# Fitting an antibody to a helical face of eIF1

How does an antibody grip a surface where greasy side chains lie among amides and charges? Covering nonpolar groups releases water favorably, but each buried polar group needs a new partner. That is the problem posed by this site on animal eukaryotic translation initiation factor eIF1. The structures and binding outcomes here are all computed, with no affinity measurements behind them.

Target sequence: KYLNLQTFHPFADASKGNDTGSQGNVIHIRIQQRNGRKTLTTVQGISDDYDKKRIVRVCKKEFACNGTVVDHSEYGEVLQLQGDQRNNIAGFLVNVGLAKKEQVKIHGF

Starting antibody Fv: VH: QVQLQQPGAELVQPGTSVRLSCKASGYTSTDLKMHWVKQRPGQGLEWIGEILPSNSATNYNEKFKTKATLTVDKSSSTAYMQLSSLTSEDSAVYYCTRPGLTRLNFAYWGQGTLVTVSA VL: DIQMTQSPASLSASVGETVTITCRASGNIDDSLAWYQQKQGKSPQLLVYNANNLADGVPSRFSGSESGTQYSLKINSLQPEDFGSYYCQHIGSSIETFGSGTKLELK

In silico complex, binder last:
């Protein structure tokens, strides 16, 4: 079934379509520790062309975790996922063509 | 569960084209990339290329850029690979294969289509 | 482009022996390596992902490891069902590269 991750595009440019990833932006995946043992995964840099609430909804279902989108004054919309979801979200973004492998940067603590 | 269904065999003439199909079934998202792999008899695996069904974007191994054309029909959940200007070098088993949702390795494989090019 | 050099090309062994198959990458690929088993006349099947993680249902006698740019698949105490061909794969960003394969035959 379709995941329907994209938002509408008021002006769609004609391109060859040989490359489906973002062409310059880096997506940063970070982990944060809360209450000692609890962790939170954040995802920064997903293009506004994508519906981040829908992405989180899919991630909550498929990774069996909680998640939300938060507005950050400096970074814009950031995904938050409960637990260490760094590898899950990195693979997902590449496999659905939202990013190329080299555009995804996974950070440790 | 994902299943990838391919026809078992195709017998074709040199100089012609053939279109191989790979029908995805089970509750598989059509947004995931589909890959194609060639294996000549008694030889190893060669990656041909990939297609992203959501926008038909393709990426090819340079060796196969003029030989293979990948397309997808989302309404039937079927990926296609056309092989053009067939020669005996194109006689091989051709697999479609796909990653899972979160890992990049090829988790699901079709049974392969044996293409035989003979005069 | 990353090239994968797989060795040996063929290997004869008896049931109960331990064997090791290697792949060497031409550059740094971190853990972006998978191992597949292919039995005669069948599709490849995933054995190991991310260099050292066993896929579901794979017996614990299989293990993957890495040292620098060298990656190994070890099979402890070979069973009759382990004979067949083995391939490594570098999972690249735009190009997927397989090793040349190792045929494991019963001695």

H: and L: mark the antibody's heavy and light chains, and residues without a prefix belong to the target. Numbering runs sequentially along each chain.

In the starting model, heavy-chain backbone groups hydrogen-bond to Asn95, CDR-H3 side chains lie against Phe63, Phe92 and Val94, and the light chain meets Lys101 and Glu102. Each step mutates the current lead, meaning the best design so far.

## The heavy-chain loops around Asn95

Q: The backbone of H:Gly100, in CDR-H3, hydrogen-bonds to Asn95. What does H:G100N do?

A: It is predicted to diminish binding, so the starting design stays. No reliable pose emerges to explain why. Glycine permits backbone angles that most residues resist, and this loop may benefit from that freedom.

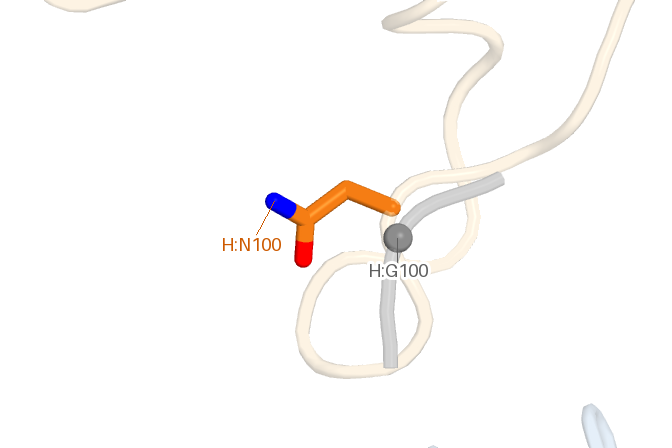
H:G100N is laid onto the earlier pose, with no target residue near enough to draw; close-ups show old side chains in gray, new ones in orange and target residues in blue. Dashes in these pictures mark polar contacts in a single prediction; only those that persist from model to model count as bonds in the text.

Q: H:Lys33, in CDR-H1, bonds to Asn95 backbone to backbone. How does H:K33F fare?

A: It ranks far worse and is dropped. Its placement is uncertain, but since phenylalanine offers the same backbone groups, the lost amine or the ring's bulk is probably responsible.

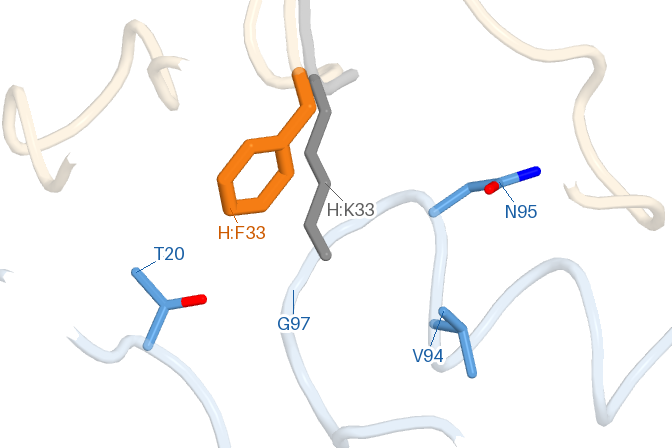
H:K33F is overlaid on the earlier pose beside Thr20, Val94, Asn95 and Gly97.

Q: H:Arg103 bonds through its backbone to Asn95, H:Leu104 rests on Val94 and Lys101, and the backbone of L:Ile91, in CDR-L3, bonds to Lys101. What follows from H:R103N, H:L104H and L:I91S?

A: Predicted binding is greatly reduced, and none is kept. The new contacts cannot be established. Replacing hydrocarbon with polar groups may weaken packing, though no single mutation can be blamed.

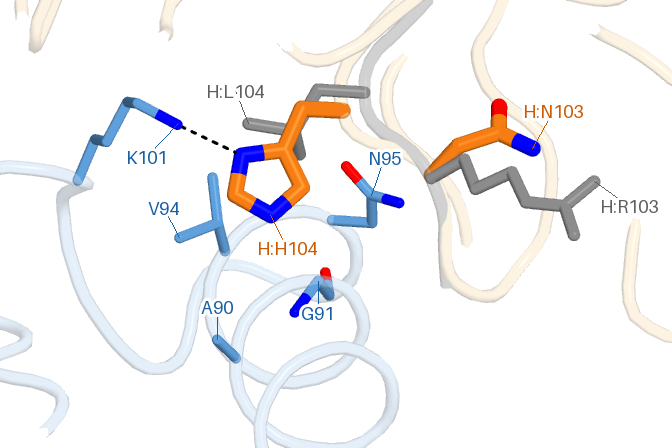
H:L104H and H:R103N appear with Gly91, Val94, Asn95 and Lys101.

## CDR-H2 at the rim

Q: H:Ser54 has no consistent contact with the target. What happens with H:S54L?

A: Predicted binding is improved, and this variant becomes the current lead. H:Leu54 lies against Tyr50. The longer, nonpolar side chain likely covers aromatic surface that serine cannot reach.

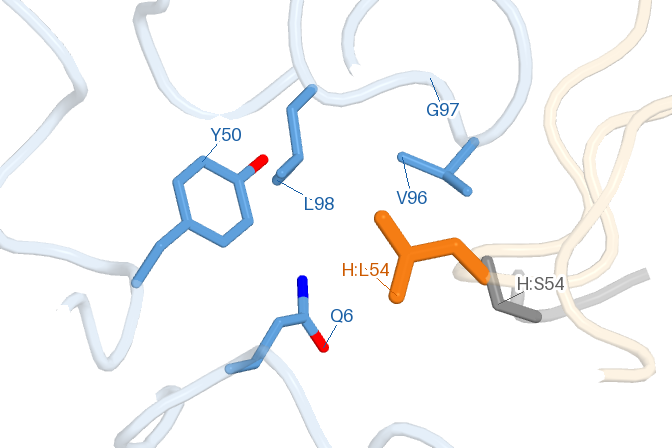
H:S54L is shown among Gln6, Tyr50, Val96, Gly97 and Leu98.

## The helical face and its flanks

Q: H:Asp31 touches Leu3, while H:Leu101 sits against Glu62 and Phe92 with its backbone bonded to Asn95. H:Leu104 covers Val94 and Lys101. How do H:D31F, H:L101H and H:L104F perform?

A: They rank far worse and are discarded. No dependable pose results. Rigid rings may fit poorly where the leucines sit, but this step cannot separate the mutations.

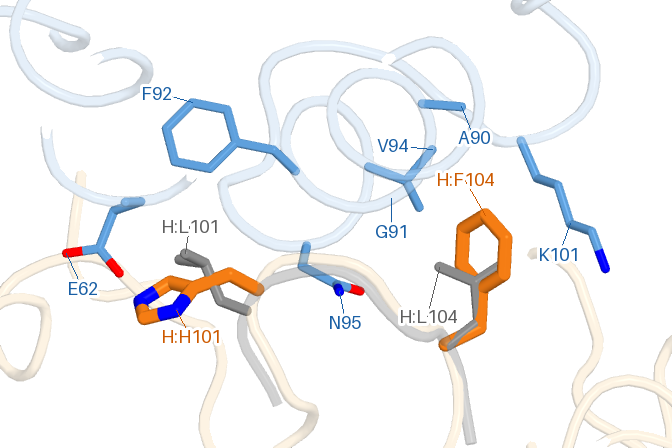
H:L101H and H:L104F are drawn with Glu62, Phe92, Val94, Asn95 and Lys101.

Q: H:Lys33 bonds to and leans on Asn95, H:Leu54 meets Tyr50, and L:Ser93 grazes Lys101 and Glu102. What comes of H:K33M, H:L54G and L:S93G?

A: The set is predicted to diminish binding sharply, so the current lead holds. The geometry is unresolved. Glycine cannot supply leucine's packing against Tyr50, and the lost lysine charge or looser loops could add to the cost.

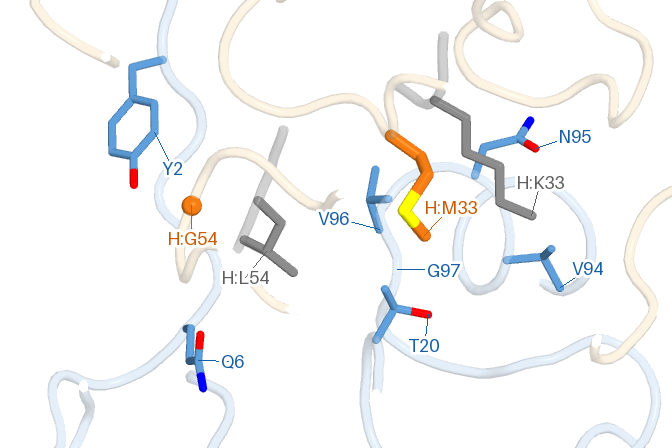
H:K33M and H:L54G appear near Gln6, Thr20, Val94, Asn95 and Gly97.

Q: H:Thr102, in CDR-H3, nestles against Phe63 and Asn88. What is the effect of H:T102N?

A: Predicted binding is greatly reduced, and threonine stays. With no trustworthy pose, the reason is an inference: threonine's branched methyl and hydroxyl may suit a spot between a ring and an amide better than asparagine does.

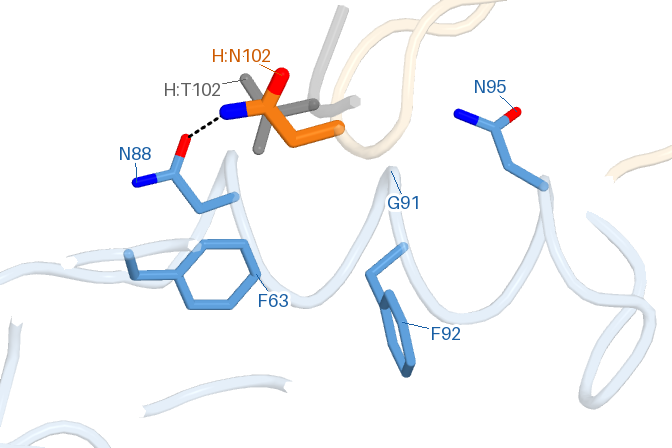
H:T102N is shown with Phe63, Asn88, Gly91, Phe92 and Asn95.

Q: H:Leu32 presses on Asn95, L:Ser32 in CDR-L1 hydrogen-bonds to Lys101, and L:Ser93 brushes Lys101 and Glu102. Where do H:L32Y, L:S32A and L:S93T rank?

A: They rank far worse and are left behind. The binding mode is unclear. Alanine lacks a hydroxyl to offer Lys101, and tyrosine might crowd Asn95.

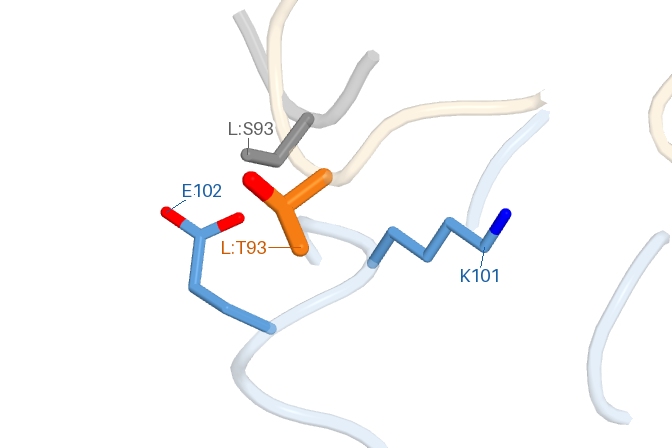
L:S93T is drawn beside Lys101 and Glu102.

Q: H:Lys33 contacts Asn95, H:Leu101 contacts Glu62, Phe92 and Asn95, and H:Leu104 contacts Val94 and Lys101. What about H:K33W, H:L101V and H:L104R?

A: Predicted binding is much reduced, leaving the current lead in place. No pose is credible enough to interpret. Tryptophan's bulk, valine's shorter reach and arginine's positive charge beside Lys101 are all possible causes.

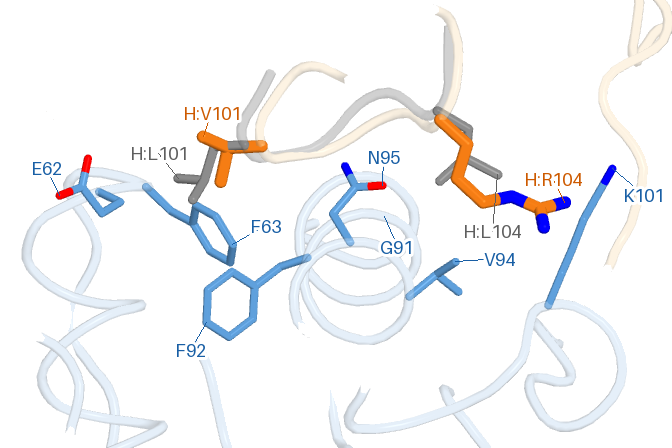
H:L101V and H:L104R are superimposed on the earlier pose with Glu62, Phe92, Val94 and Lys101.

## Around Phe63 and Asn88

Q: H:Asp31 lies against Leu3, and H:Thr102 against Phe63 and Asn88. What do H:D31E and H:T102S do?

A: Together they are predicted to diminish binding greatly, and neither is retained. The contacts are uncertain. Serine keeps the hydroxyl but loses a methyl that may pack against Phe63, although the longer glutamate could also be at fault.

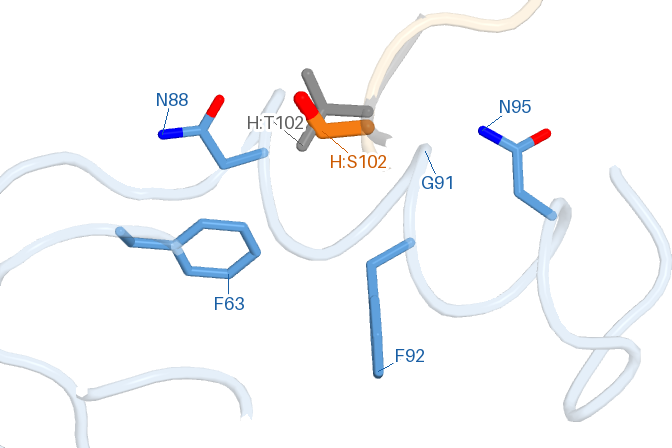
H:T102S appears among Phe63, Asn88, Gly91, Phe92 and Asn95.

Q: H:Thr102 meets Phe63 and Asn88, while L:Ser93 only skims Lys101 and Glu102. How does the design respond to H:T102F and L:S93Q?

A: It ranks far worse, so both are dropped. No convincing pose forms. Phenylalanine may be too large for threonine's place despite the aromatic neighbor, and glutamine's share is unknown.

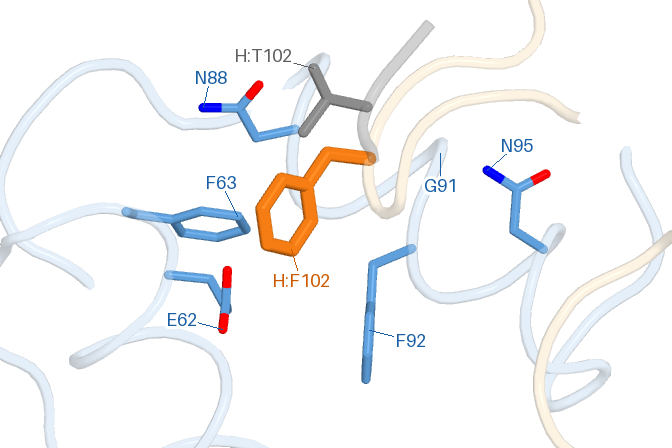
H:T102F is shown with Glu62, Phe63, Asn88 and Phe92.

Q: H:Leu101 rests on Glu62 and Phe92 and bonds to Asn95, next to H:Thr102 on Phe63 and Asn88. What results from H:L101W and H:T102Y?

A: Predicted binding is greatly reduced, and the pair is rejected. Tryptophan adds Val58 and Val96 to its contacts but loses the backbone bond to Asn95, while tyrosine adds Glu62 and Phe92. The antibody shifts, and H:Leu104 trades Lys101 for Gly91. The rings touch more of the target, apparently at the price of displacing the loop.

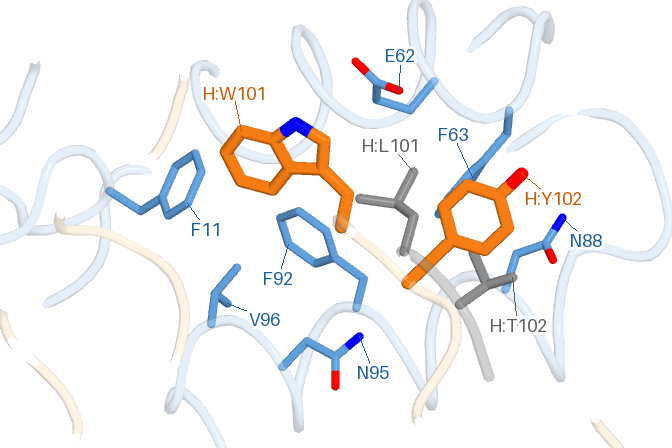
H:L101W and H:T102Y are drawn with Glu62, Phe63, Asn88, Phe92, Asn95 and Val96.

## Across the site, from Gly97 and Lys101 to Phe63

Q: In CDR-H2, H:Leu52 touches Gly97 and H:Leu54 touches Tyr50, while L:Ser32 hydrogen-bonds to Lys101. What happens with H:L52V, H:L54V and L:S32D?

A: They are predicted to boost binding, and all enter the current lead. H:Val52 keeps Gly97, H:Val54 meets Gln6 instead of Tyr50, and L:Asp32 forms a salt bridge with Lys101. H:Lys33 also gains a hydrogen bond to the Val94 backbone. Charge pairing is a plausible explanation, but its contribution is not isolated.

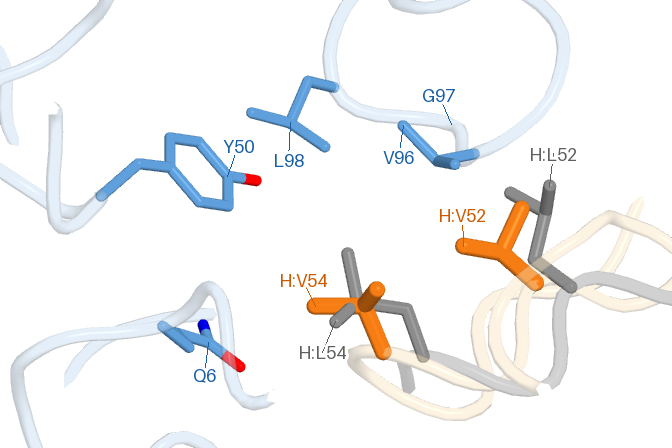
H:L54V and H:L52V appear with Gln6, Tyr50, Val96, Gly97 and Leu98.

Q: H:Ser29, in CDR-H1, now contacts Leu3, H:Thr102 sits on Phe63 and Asn88, and L:Ser93 lightly meets Glu102. How do H:S29T, H:T102A and L:S93P fare?

A: The variant ranks far worse and is set aside. H:Thr29 has no stable contact, H:Ala102 keeps Asn88 but loses Phe63, and L:Pro93 still just grazes Glu102. Lost packing against Leu3 and Phe63 may account for the drop.

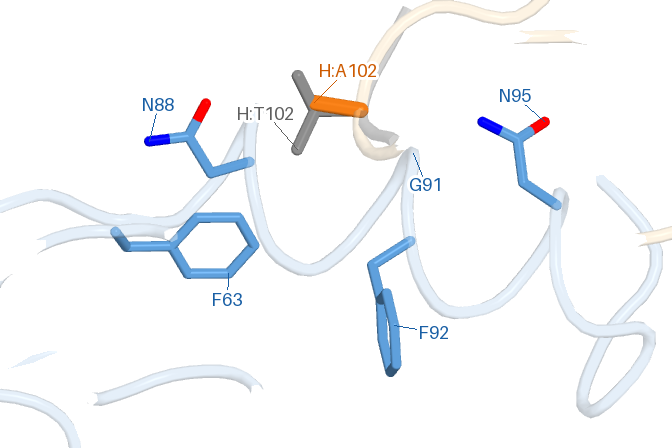
H:T102A is shown beside Phe63, Asn88, Gly91, Phe92 and Asn95.

Q: H:Val52 lies against Gly97. What does H:V52Y change?

A: Predicted binding is essentially unchanged, so valine stays. Tyrosine reaches Thr20 and Val96 as well as Gly97, and H:Val54 also picks up Gly97, but H:Lys33 loses its bond to Val94. The added packing and the lost hydrogen bond may cancel.

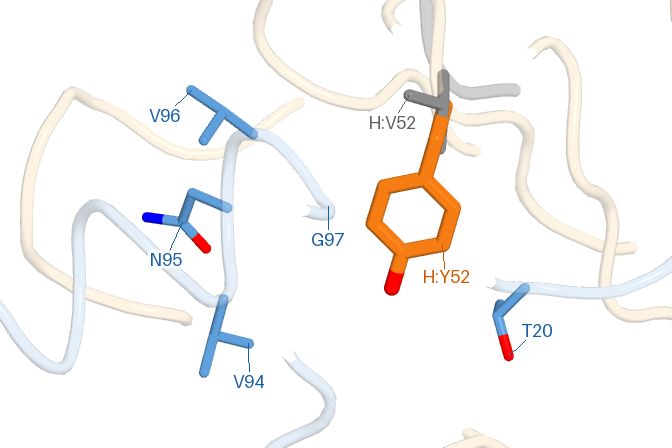
H:V52Y is drawn with Thr20, Val94, Asn95, Val96 and Gly97.

## Along CDR-H3

Q: H:Gly100 bonds to Asn95, H:Thr102 touches Phe63 and Asn88, and H:Leu104 touches Val94 and Lys101. What follows from H:G100Q, H:T102Q and H:L104F?

A: Predicted binding is reduced, and the current lead stands. Those contacts all persist, H:Phe104 adds Gly91, and H:Arg103 gains a hydrogen bond to Asn88. The contacts do not explain the loss, though a shift in the pose suggests the larger side chains fit less comfortably.

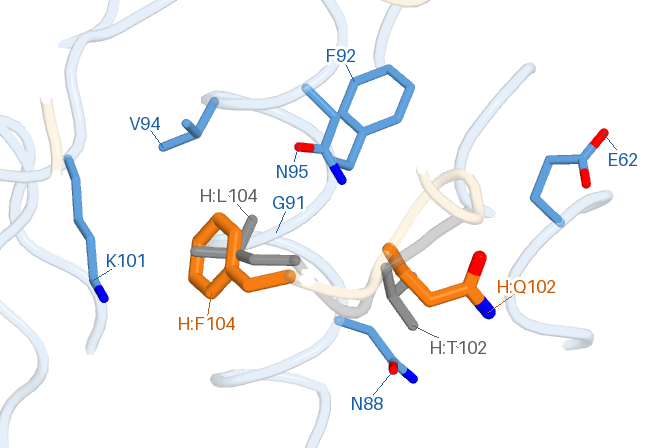
H:T102Q and H:L104F appear among Asn88, Gly91, Phe92, Val94 and Lys101.

Q: H:Arg103 uses its backbone to bond to Asn95. Where does H:R103H rank?

A: It ranks worse, so arginine remains. The backbone bond survives, but the antibody sits differently. Arginine's side chain may help position the loop indirectly.

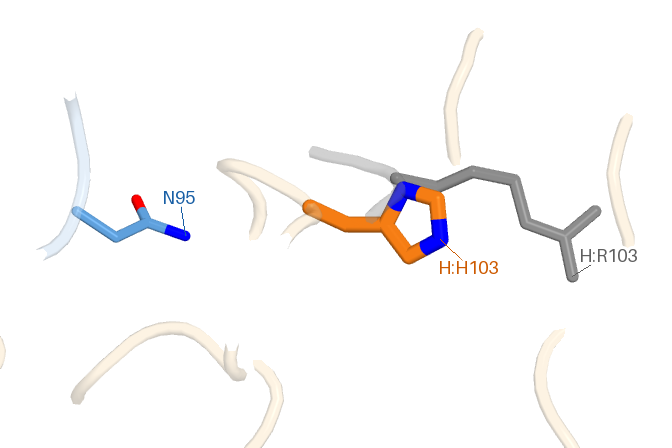
H:R103H is shown next to Asn95.

## The CDR-H2 and CDR-L1 edges

Q: H:Val54 rests on Gln6, and L:Asp31 has no lasting target contact. What comes of H:V54L and L:D31N?

A: Predicted binding is improved, and both are carried forward. H:Leu54 packs against Tyr50 and Leu98, while L:Asn31 still lacks a steady partner. Leucine's reach is the likelier cause, consistent with H:S54L, although removing a negative charge could act at a distance.

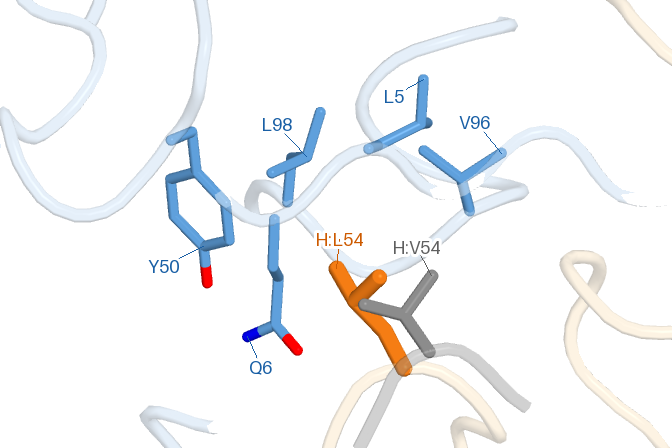
H:V54L is drawn with Leu5, Gln6, Tyr50, Val96 and Leu98.

## The whole interface

The best design overall is: VH: QVQLQQPGAELVQPGTSVRLSCKASGYTSTDLKMHWVKQRPGQGLEWIGEIVPLNSATNYNEKFKTKATLTVDKSSSTAYMQLSSLTSEDSAVYYCTRPGLTRLNFAYWGQGTLVTVSA VL: DIQMTQSPASLSASVGETVTITCRASGNIDNDLAWYQQKQGKSPQLLVYNANNLADGVPSRFSGSESGTQYSLKINSLQPEDFGSYYCQHIGSSIETFGSGTKLELK

It differs from the start by H:L52V, H:S54L, L:D31N and L:S32D. It ranks far better than the starting antibody, and its interface is modelled with moderate confidence.

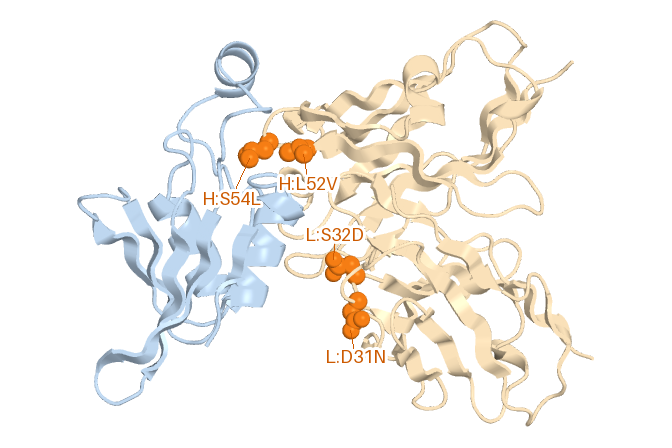
The final complex shows the target in pale blue and the antibody in pale orange, with side chains that differ from the start as orange spheres.

The predictions favor a binder that surrounds Asn95 with backbone hydrogen bonds from H:Lys33, H:Gly100, H:Leu101 and H:Arg103. Side chains seem to matter even there, since single replacements of H:Lys33, H:Gly100 and H:Arg103 each reduce predicted binding. Beside this center, the favored residues are moderate in size: H:Leu101 against Glu62 and Phe92, branched H:Thr102 against Phe63 and Asn88, and H:Leu104 against Val94 and Lys101. The evidence for these leucines comes only from combined mutations.

The predicted gains lie at the edges. They favor a nonpolar side chain long enough to reach Tyr50, as H:Leu54 is, and probably a carboxylate facing Lys101, as L:Asp32 provides. Position H:52, over Gly97, accepts valine or tyrosine about equally.

The predictions argue against bulky rings in the middle of CDR-H3, against replacing H:Lys33, and against exchanging H:Thr102, where every variant tried ranks worse. They favor adding contacts at the rim while leaving the loops around Asn95 undisturbed.